The target is a DUF4375 domain-containing protein from Streptomycetaceae.

Target sequence: MSFRGYWVVMPVPVDVVADVAPVFTPLIDAQAAAGREGLERWRHESPGRPDVTELHDLAAPYLLDDHLDVLFGIWGTHEAAGTFLESSCRKGYPAVGLAHALRAERFLALPGWFGHFVLTPQEVRATLPAVQAALDLTPDQRSTVEQRLYDILDEVSEEDAAALLDDLVPVWRRAAATGQGLIGAQAVPC

Starting binder sequence: SQKISSRALLKILVRVLKQLKAKGAPDGASSDEFRAKVLDNAREYLRKHYPGLDDIEDVLGAR

Folding the sequences together gives this model.
């Protein structure tokens, strides 16, 4: 059976963050607690050749599956007002692909759990320096990261691959500059 | 061969979702039944507005 995995990162007003945090944040925190040992194993193995199947299980791309209508409602209401990341891949999970490509050292500078996060405007400002550093790649580093990205997301378009590497920092910067929060979520709508 | 971006595809899915909710989609429908209706409407939209798209089922990930 085929599928298309999405990753969205949405700048939203603080009242939207407040509305969804009581629902989303406990799920994300519970996943992080349950995955702590798997995360340490992945961190240790990541410089070498980590098991991609275990990474997919660890990343929990279906974590918010029962709330996709809420997630897409927020997207539809707010996408015109901001700069969003939207990336997808047939038979792939873009956020998991980025984790594999960047390796644990860089990727774990991002907040939340493998692309799932709910950030207040304060947390967006606080996390921006680490997100910038994680995605600050030299040309040689970028070439290596791109090769890893295509290896795990072999059907990803050039546009979606570039968005994963180029659009996160602008999204964070815009949200920080405009006093917005951020919601990140993986989704498989069909 | 026509192409569609992830943003455009998500816009179609979300537009269909909004339209179905505005029409008062049945409260008792399972999430699987609701997702099936979303996909059916998205297929219709893609057939009409993206006639050069090579494989609609593959694009939606519904194969």
């Amino acid at each position: 059976m085929s599928f298309r995995g999405y990753w969205v990162v949405m700048p939203v007003p603080v009242d939207v963050v407040a509305d969804v945090a009581p629902v989303f944040t406990p799920l994300i925190d519970a996943q992080a607690a349950a995955g702590r040992e798997g995360l340490e194993r992945w961190r240790h193995e990541s410089p070498g050749r980590p098991d991609v199947t275990e990474l997919h299980d660890l990343a929990a791309p279906y974590l918010l599956d029962d709330h996709l209508d809420v997630l897409f409602g927020i997207w539809g209401t707010h996408e015109a007002a901001g700069t969003f990341l939207e990336s997808s891949c047939r038979k792939g999970y873009p956020a998991v692909g980025l984790a594999h490509a960047l390796r644990a050292e860089r990727f774990l500078a991002l907040p939340g759990w493998f692309g799932h996060f709910v950030l207040t405007p304060q947390e967006v400002r606080a996390t921006l320096p680490a997100v910038q550093a994680a995605l600050d790649l030299t040309p040689d580093q970028r070439s290596t990261v791109e090769q890893r990205l295509y290896d795990i997301l072999d059907e990803v378009s050039e546009e979606d691959a570039a968005a994963l590497l180029d659009d996160l920092v602008p999204v964070w910067r815009r949200a920080a500059a405009t006093g917005q929060g951020l919601i990140g979520a993986q989704a498989v709508p069909c | 061969s026509q192409k569609i971006s992830s943003r455009a595809l998500l816009k179609i899915l979300v537009r269909v979702l909004k339209q179905l909710k505005a029409k008062g989609a049945p409260d008792g429908a399972s999430s699987d039944e609701f997702r099936a209706k979303v996909l059916d409407n998205a297929r219709e939209y893609l057939r009409k507005h993206y006639p050069g798209l090579d494989d609609i089922e593959d694009v939606l990930g519904a194969r």

All structures and binding effects described here were predicted by computation, and none was measured.

## Trial 1: Val14

In the starting design, which served as the first reference, changing valine 14 to histidine made predicted binding weaker. The valine, on the binder's first helix, had rested against the target's Phe72 and Trp75. The variant could not be placed reliably on the target, so its contacts are unknown. A larger, more polar ring may have suited this aromatic surface less well than a compact hydrocarbon side chain.

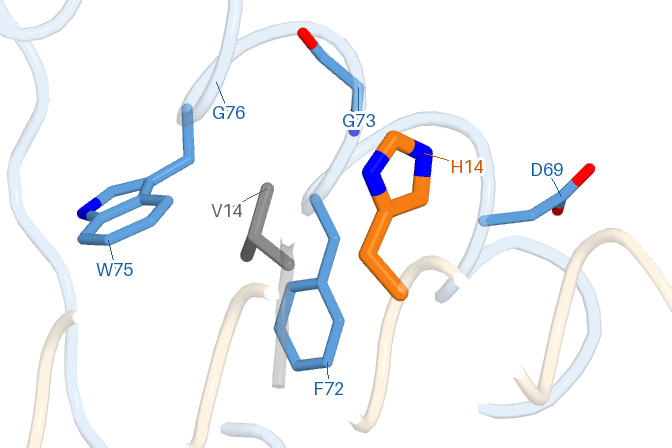
Valine 14 to histidine near target Phe72 and Trp75, with the old side chain in gray, the new one in orange and target residues in blue. Here and below, any dashes link polar atoms that lie close in one sampled model; only those that persist from model to model count as bonds in the text.

## Trial 2: Leu10

The edit of leucine 10 to glutamate was predicted to be strongly deleterious. From the first helix, the leucine had contacted the target's Tyr6, Phe72, Trp75 and Glu86. No dependable bound arrangement emerged for the variant. Chemistry suggests that a carboxylate would be costly to bury among these rings and could also be repelled by Glu86.

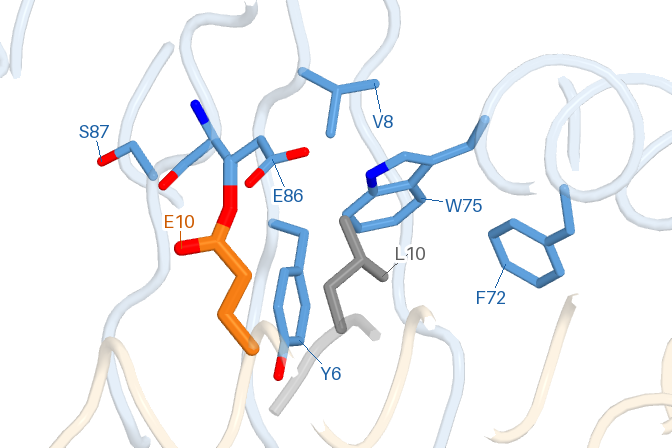
Leucine 10 to glutamate, shown with target Tyr6, Phe72, Trp75 and Glu86.

## Trial 3: Leu17

Changing leucine 17 to tryptophan made predicted binding much stronger, and the variant became the reference. On the target, this first-helix leucine had reached only Phe72. The tryptophan kept that contact, extended to Leu68 and Pro189, and formed a hydrogen bond with Asp69. Binder Arg35 also gained hydrogen bonds to the target backbone at Val188 and Pro189. The broad indole probably covered nonpolar surface that leucine had left exposed.

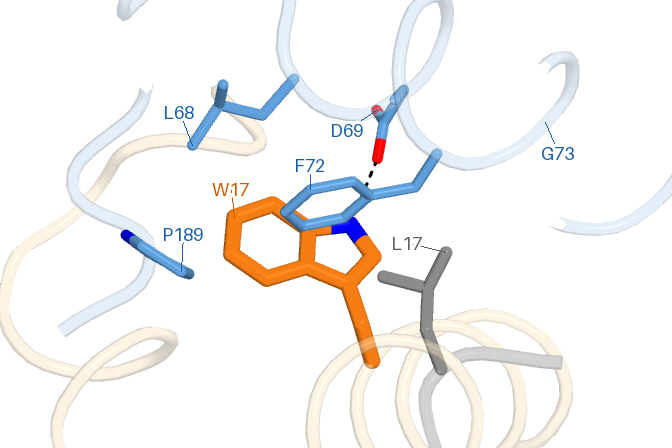
Leucine 17 to tryptophan among target Leu68, Asp69, Phe72 and Pro189.

## Trial 4: Ser6

Predicted binding was much weaker after the edit of serine 6 to methionine. At the start of the first helix, the serine had hydrogen-bonded to the target's Ser88 and Asp160. Methionine lay against target Glu86, Ser87 and Ser88 but made none of those bonds. Elsewhere, binder Leu9 lost contact with target Tyr6, and binder Arg35 gave up some bonds to the target backbone. The site appeared to need a small hydroxyl more than added bulk.

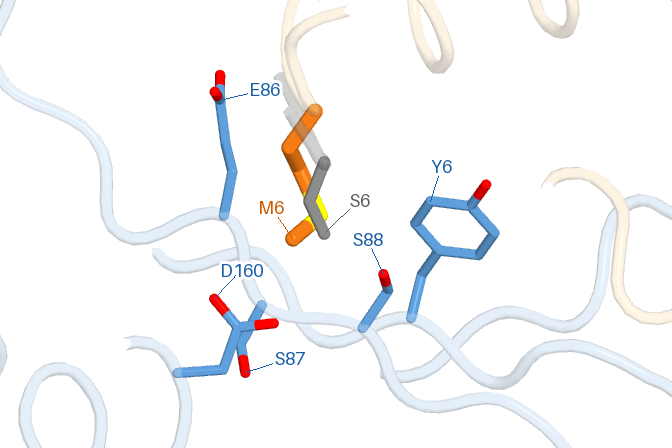
Serine 6 to methionine beside target Glu86, Ser87, Ser88 and Asp160.

## Trial 5: Leu10

Changing leucine 10 to tyrosine was predicted to be deleterious. In the reference, the leucine touched the target's Tyr6 and Trp75. The tyrosine retained both and also reached target Val8 and Phe72, so wider contact did not guarantee a benefit. Like glutamate, it may have brought a polar group into a mostly nonpolar site, and its rigid ring may have fitted less easily.

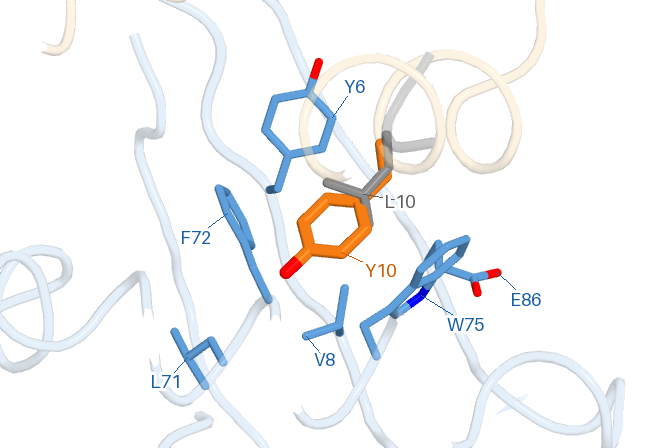
Leucine 10 to tyrosine among target Tyr6, Val8, Phe72 and Trp75.

## Trial 6: Arg63

The edit of arginine 63 to leucine was predicted to be neutral and was not kept. Either residue, at the binder's C-terminus, only grazed the target's Ser2 and Arg90. With so little contact, exchanging a charged side chain for a hydrophobic one presumably had little to disturb.

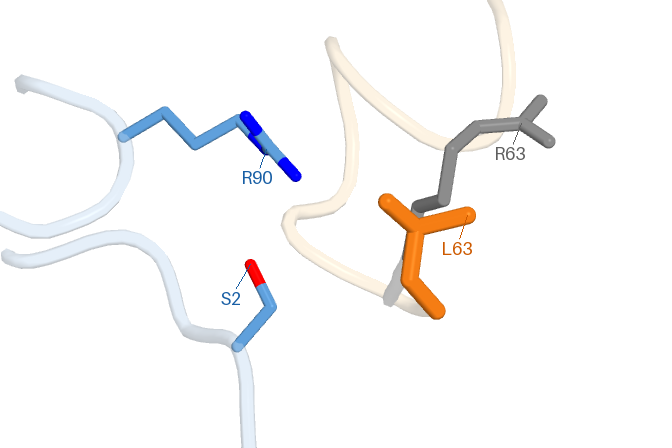
Arginine 63 to leucine, with target Ser2 and Arg90.

## Trial 7: Leu13

Shortening leucine 13 to valine left predicted binding about the same, and the leucine stayed. This first-helix position switched its target contact from Tyr6 to Pro189, while binder Arg35 lost its hydrogen bond to the backbone of that proline. One nonpolar contact may simply have made up for another.

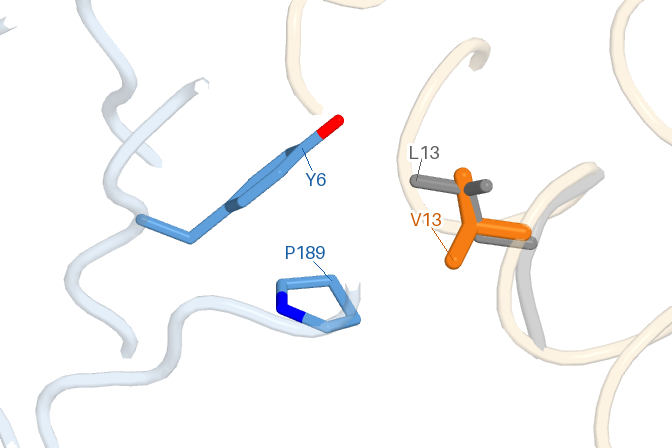
Leucine 13 to valine near target Tyr6 and Pro189.

## Trial 8: Pro26 and Asp58

This trial combined proline 26 to isoleucine with aspartate 58 to arginine. Predicted binding was stronger, and both edits entered the reference. Position 26, in a loop, had no lasting contact with the target in either form. On the third helix, Asp58 had formed a salt bridge with target Arg90 while lying near the like-charged target Glu155.

Arginine reversed that arrangement, pairing with Glu155 and still touching Arg90 despite their shared charge. Binder Arg35 lost its bond to the backbone of target Pro189. The new salt bridge may have been the more favorable one, but an effect of the loop edit could not be excluded.

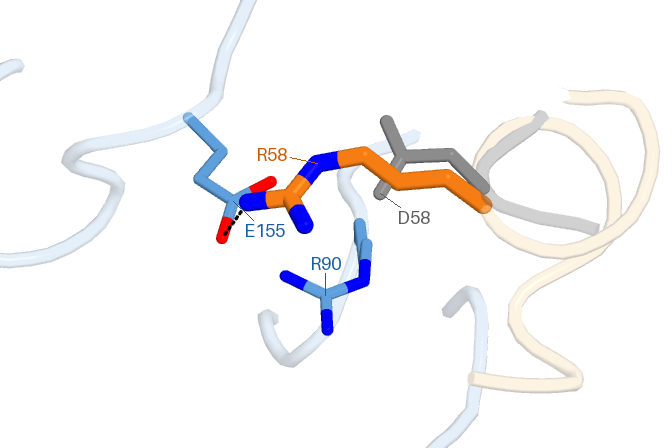
Aspartate 58 to arginine, with target Arg90 and Glu155.

## Trial 9: Arg63

Predicted binding was essentially unchanged by the edit of arginine 63 to serine, so the reference stood. Both residues used their backbone to hydrogen-bond with the target's Ser2 and Arg90, which may explain why the long side chain could be spared.

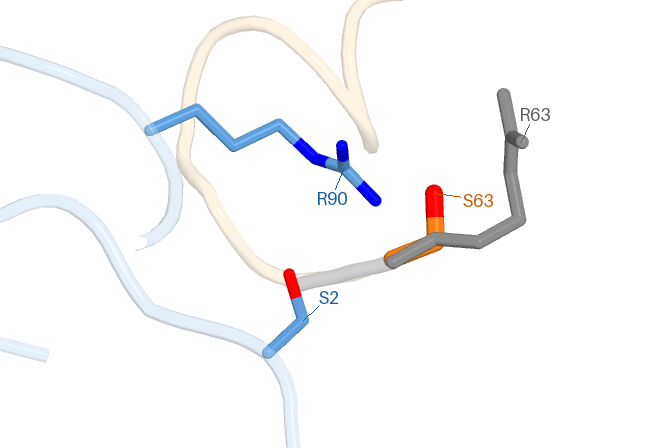
Arginine 63 to serine beside target Ser2 and Arg90.

## Trial 10: Leu39

Changing leucine 39 to arginine was predicted to be beneficial, and the edit was carried forward. Both side chains met the target's terminal Cys190 from the second helix, so the local contact did not explain the gain.

The differences appeared on the first helix. Binder Ser6 gained a backbone hydrogen bond to target Tyr6 while losing contact with target Ser87 and the Ser88 backbone. Binder Arg7 traded a salt bridge with target Glu79 for contact with target Phe84 and a bond to its backbone. The binder may have settled into a slightly different position.

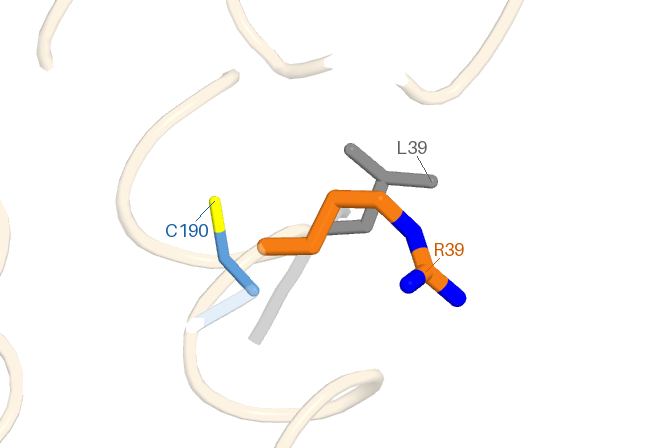
Leucine 39 to arginine next to target Cys190.

## Trial 11: Val38

The edit of valine 38 to tyrosine gave much weaker predicted binding. This second-helix position touched target Cys190 before and after. Further away, binder Ser6 lost its backbone bond to target Tyr6, and binder Arg7 lost its packing against target Phe84 and its backbone bond to target Glu86. One reading is that the ring was too large for the space and displaced the binder.

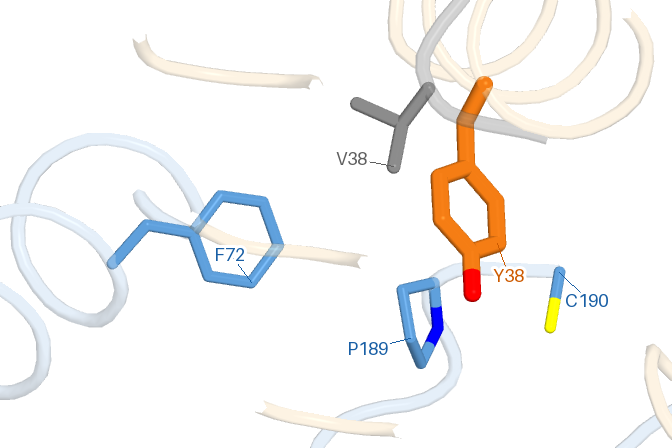
Valine 38 to tyrosine near target Phe72, Pro189 and Cys190.

## Trial 12: Val14 and Phe34

Together, valine 14 to lysine and phenylalanine 34 to tyrosine were predicted to be strongly deleterious. The lysine preserved the contact with target Trp75 and added a salt bridge to target Glu86. On the second helix, the tyrosine met the same target residues as the phenylalanine: Leu68, Asp69 and Phe72. Binder Arg7 lost its hold on target Phe84. Both edits added polarity at largely nonpolar contacts, and this trial alone could not separate their costs.

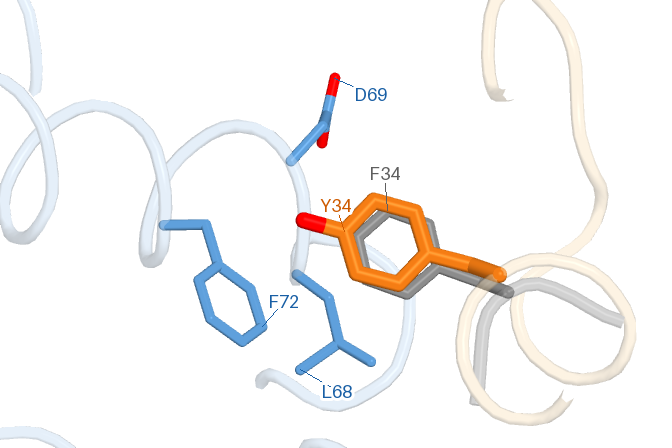
Phenylalanine 34 to tyrosine, with target Leu68, Asp69 and Phe72.

## Trial 13: Val14

Made alone, the edit of valine 14 to lysine also left predicted binding much weaker. Where valine had touched target Trp75, lysine stretched across Phe72, Trp75 and Gly76 without a salt bridge. This edit was therefore sufficient for a large loss, leaving the effect of binder Tyr34 unresolved. Taken with the histidine result, it suggested that position 14 needed a compact, nonpolar side chain.

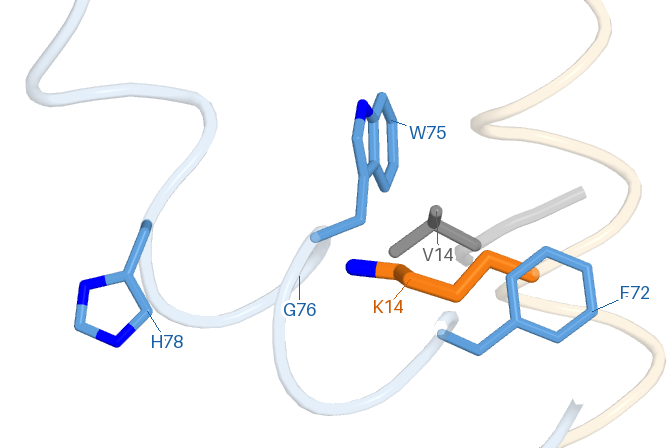
Valine 14 to lysine near target Phe72, Trp75 and Gly76.

## Trial 14: Arg7

Changing arginine 7 to aspartate was predicted to be neutral, and the arginine was retained. It had engaged the target's Phe84 and Glu86 through packing and hydrogen bonds, with a salt bridge to the latter. Aspartate still touched Glu86 but placed a negative charge beside it. The contacts did not explain this tolerance, though salt bridges exposed to water often contribute little.

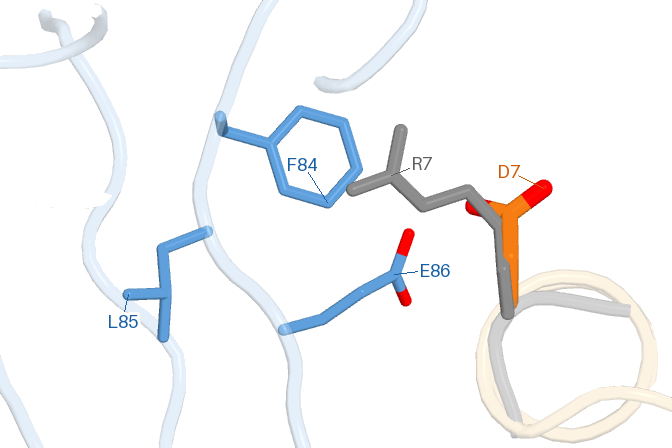
Arginine 7 to aspartate beside target Phe84, Leu85 and Glu86.

## Trial 15: Arg35 and Arg63

Pairing arginine 35 to asparagine with arginine 63 to glutamate made predicted binding weaker. From the second helix, Arg35 had formed a salt bridge with target Asp65, touched Leu68, Val188 and Cys190, and bonded to the Val188 backbone. The shorter asparagine reached only Cys190. Binder Glu63 kept the backbone bond to target Arg90 but not the one to Ser2. The losses at position 35 were a plausible cause, although neither edit was tested alone.

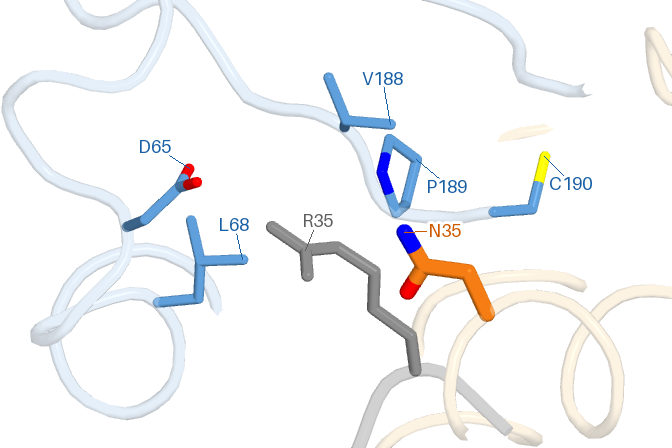
Arginine 35 to asparagine among target Asp65, Leu68, Val188 and Cys190.

## Trial 16: Arg63

The edit of arginine 63 to lysine was predicted to be deleterious. Lysine preserved both the positive charge and the backbone hydrogen bonds to the target's Ser2 and Arg90. The contacts offered no explanation, particularly since leucine and serine had been tolerated here.

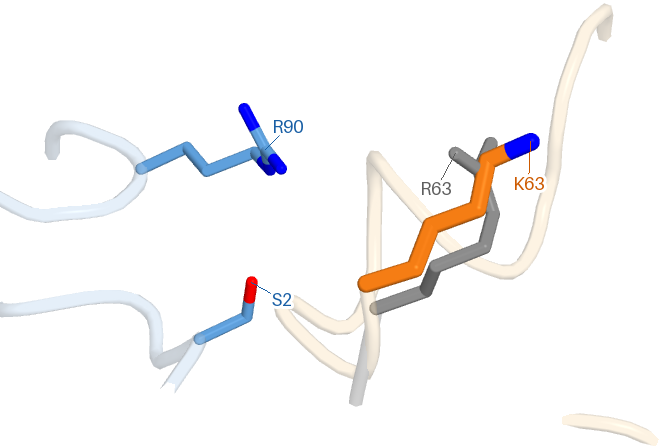
Arginine 63 to lysine near target Ser2 and Arg90.

## Trial 17: Ser6 and Ala62

With serine 6 to phenylalanine and alanine 62 to threonine, predicted binding became much weaker. The phenylalanine lay across the target's Tyr6, Glu86, Ser87 and Ser88, but the serine's hydrogen bonds to target Tyr6, Ser88 and Asp160 were gone. In the binder's tail, Thr62 made a backbone bond to target Ser2, which alanine had only brushed. The resemblance to the methionine variant pointed to position 6, though the paired edits left that unproven.

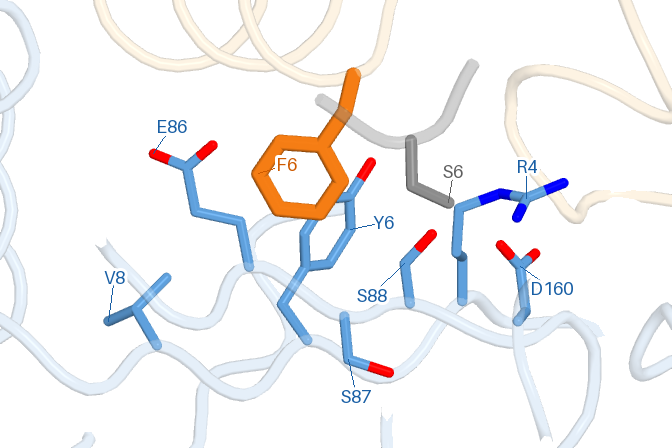
Serine 6 to phenylalanine, with target Tyr6, Glu86, Ser87, Ser88 and Asp160.

## Trial 18: Ser5 and Phe34

The combination of serine 5 to threonine and phenylalanine 34 to valine was predicted to be neutral and was not adopted. Just ahead of the first helix, Ser5 had skimmed target Glu159, while threonine made no persistent contact. Val34 kept the target's Leu68 and Phe72 but lost Asp69. Meanwhile, binder Lys18 gained contact with target Gly76, and binder Val38 lost target Cys190. These gains and losses may have offset one another.

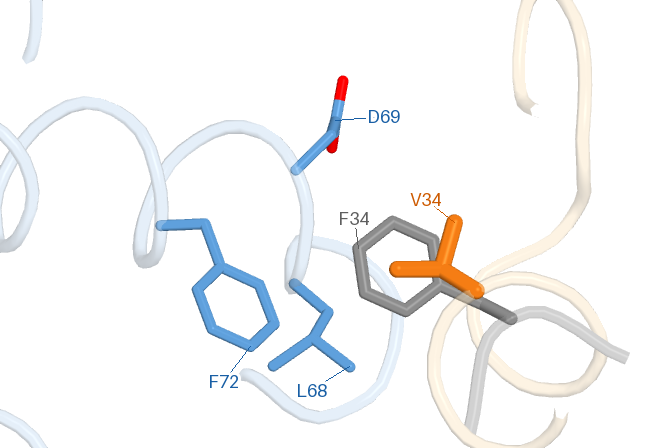
Phenylalanine 34 to valine beside target Leu68, Asp69 and Phe72.

## The final design

The best design was the reference established in trial 10, whose predicted binding was much stronger than that of the start. It carried leucine 17 to tryptophan, proline 26 to isoleucine, aspartate 58 to arginine and leucine 39 to arginine, and its interface was modelled with confidence.

Final binder sequence: SQKISSRALLKILVRVWKQLKAKGAIDGASSDEFRAKVRDNAREYLRKHYPGLDDIERVLGAR

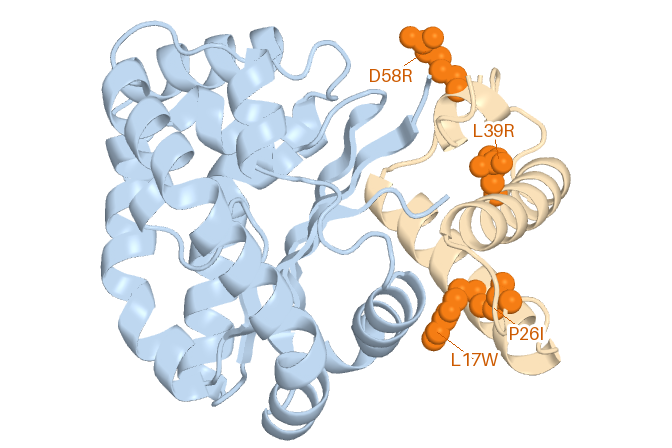
The whole final complex, with the target in pale blue, the binder in pale orange and side chains that differ from the start as orange spheres.

## What the predictions favor

The predictions favored a hydrophobic face on the binder's first helix, matched in size to the target's Tyr6, Phe72 and Trp75. That meant leucine at position 10, a compact valine at 14, and leucine or valine at 13. Position 17 rewarded a large aromatic: tryptophan gave the largest predicted gain and ended up against target Phe72 and Gly73. Position 6 did best as a small serine, hydrogen-bonded to target Ser88 and Asp160.

On the second helix, the favored design had a nonpolar residue at 34 against target Leu68 and Phe72, and a long arginine at 35 spanning target Asp65 and Val188. A small valine at 38 and an arginine at 39 met target Cys190. On the third helix, Arg58 paired with target Glu155, although its benefit was seen only together with binder Ile26.

The predictions argued against charged or larger polar side chains at binder positions 10 and 14, against bulk at 6 and 38, and more tentatively against shortening Arg35. Position 7 tolerated a charge reversal despite its extensive contacts. The tail engaged the target mainly through its backbone, and no replacement tried at position 63 strengthened predicted binding.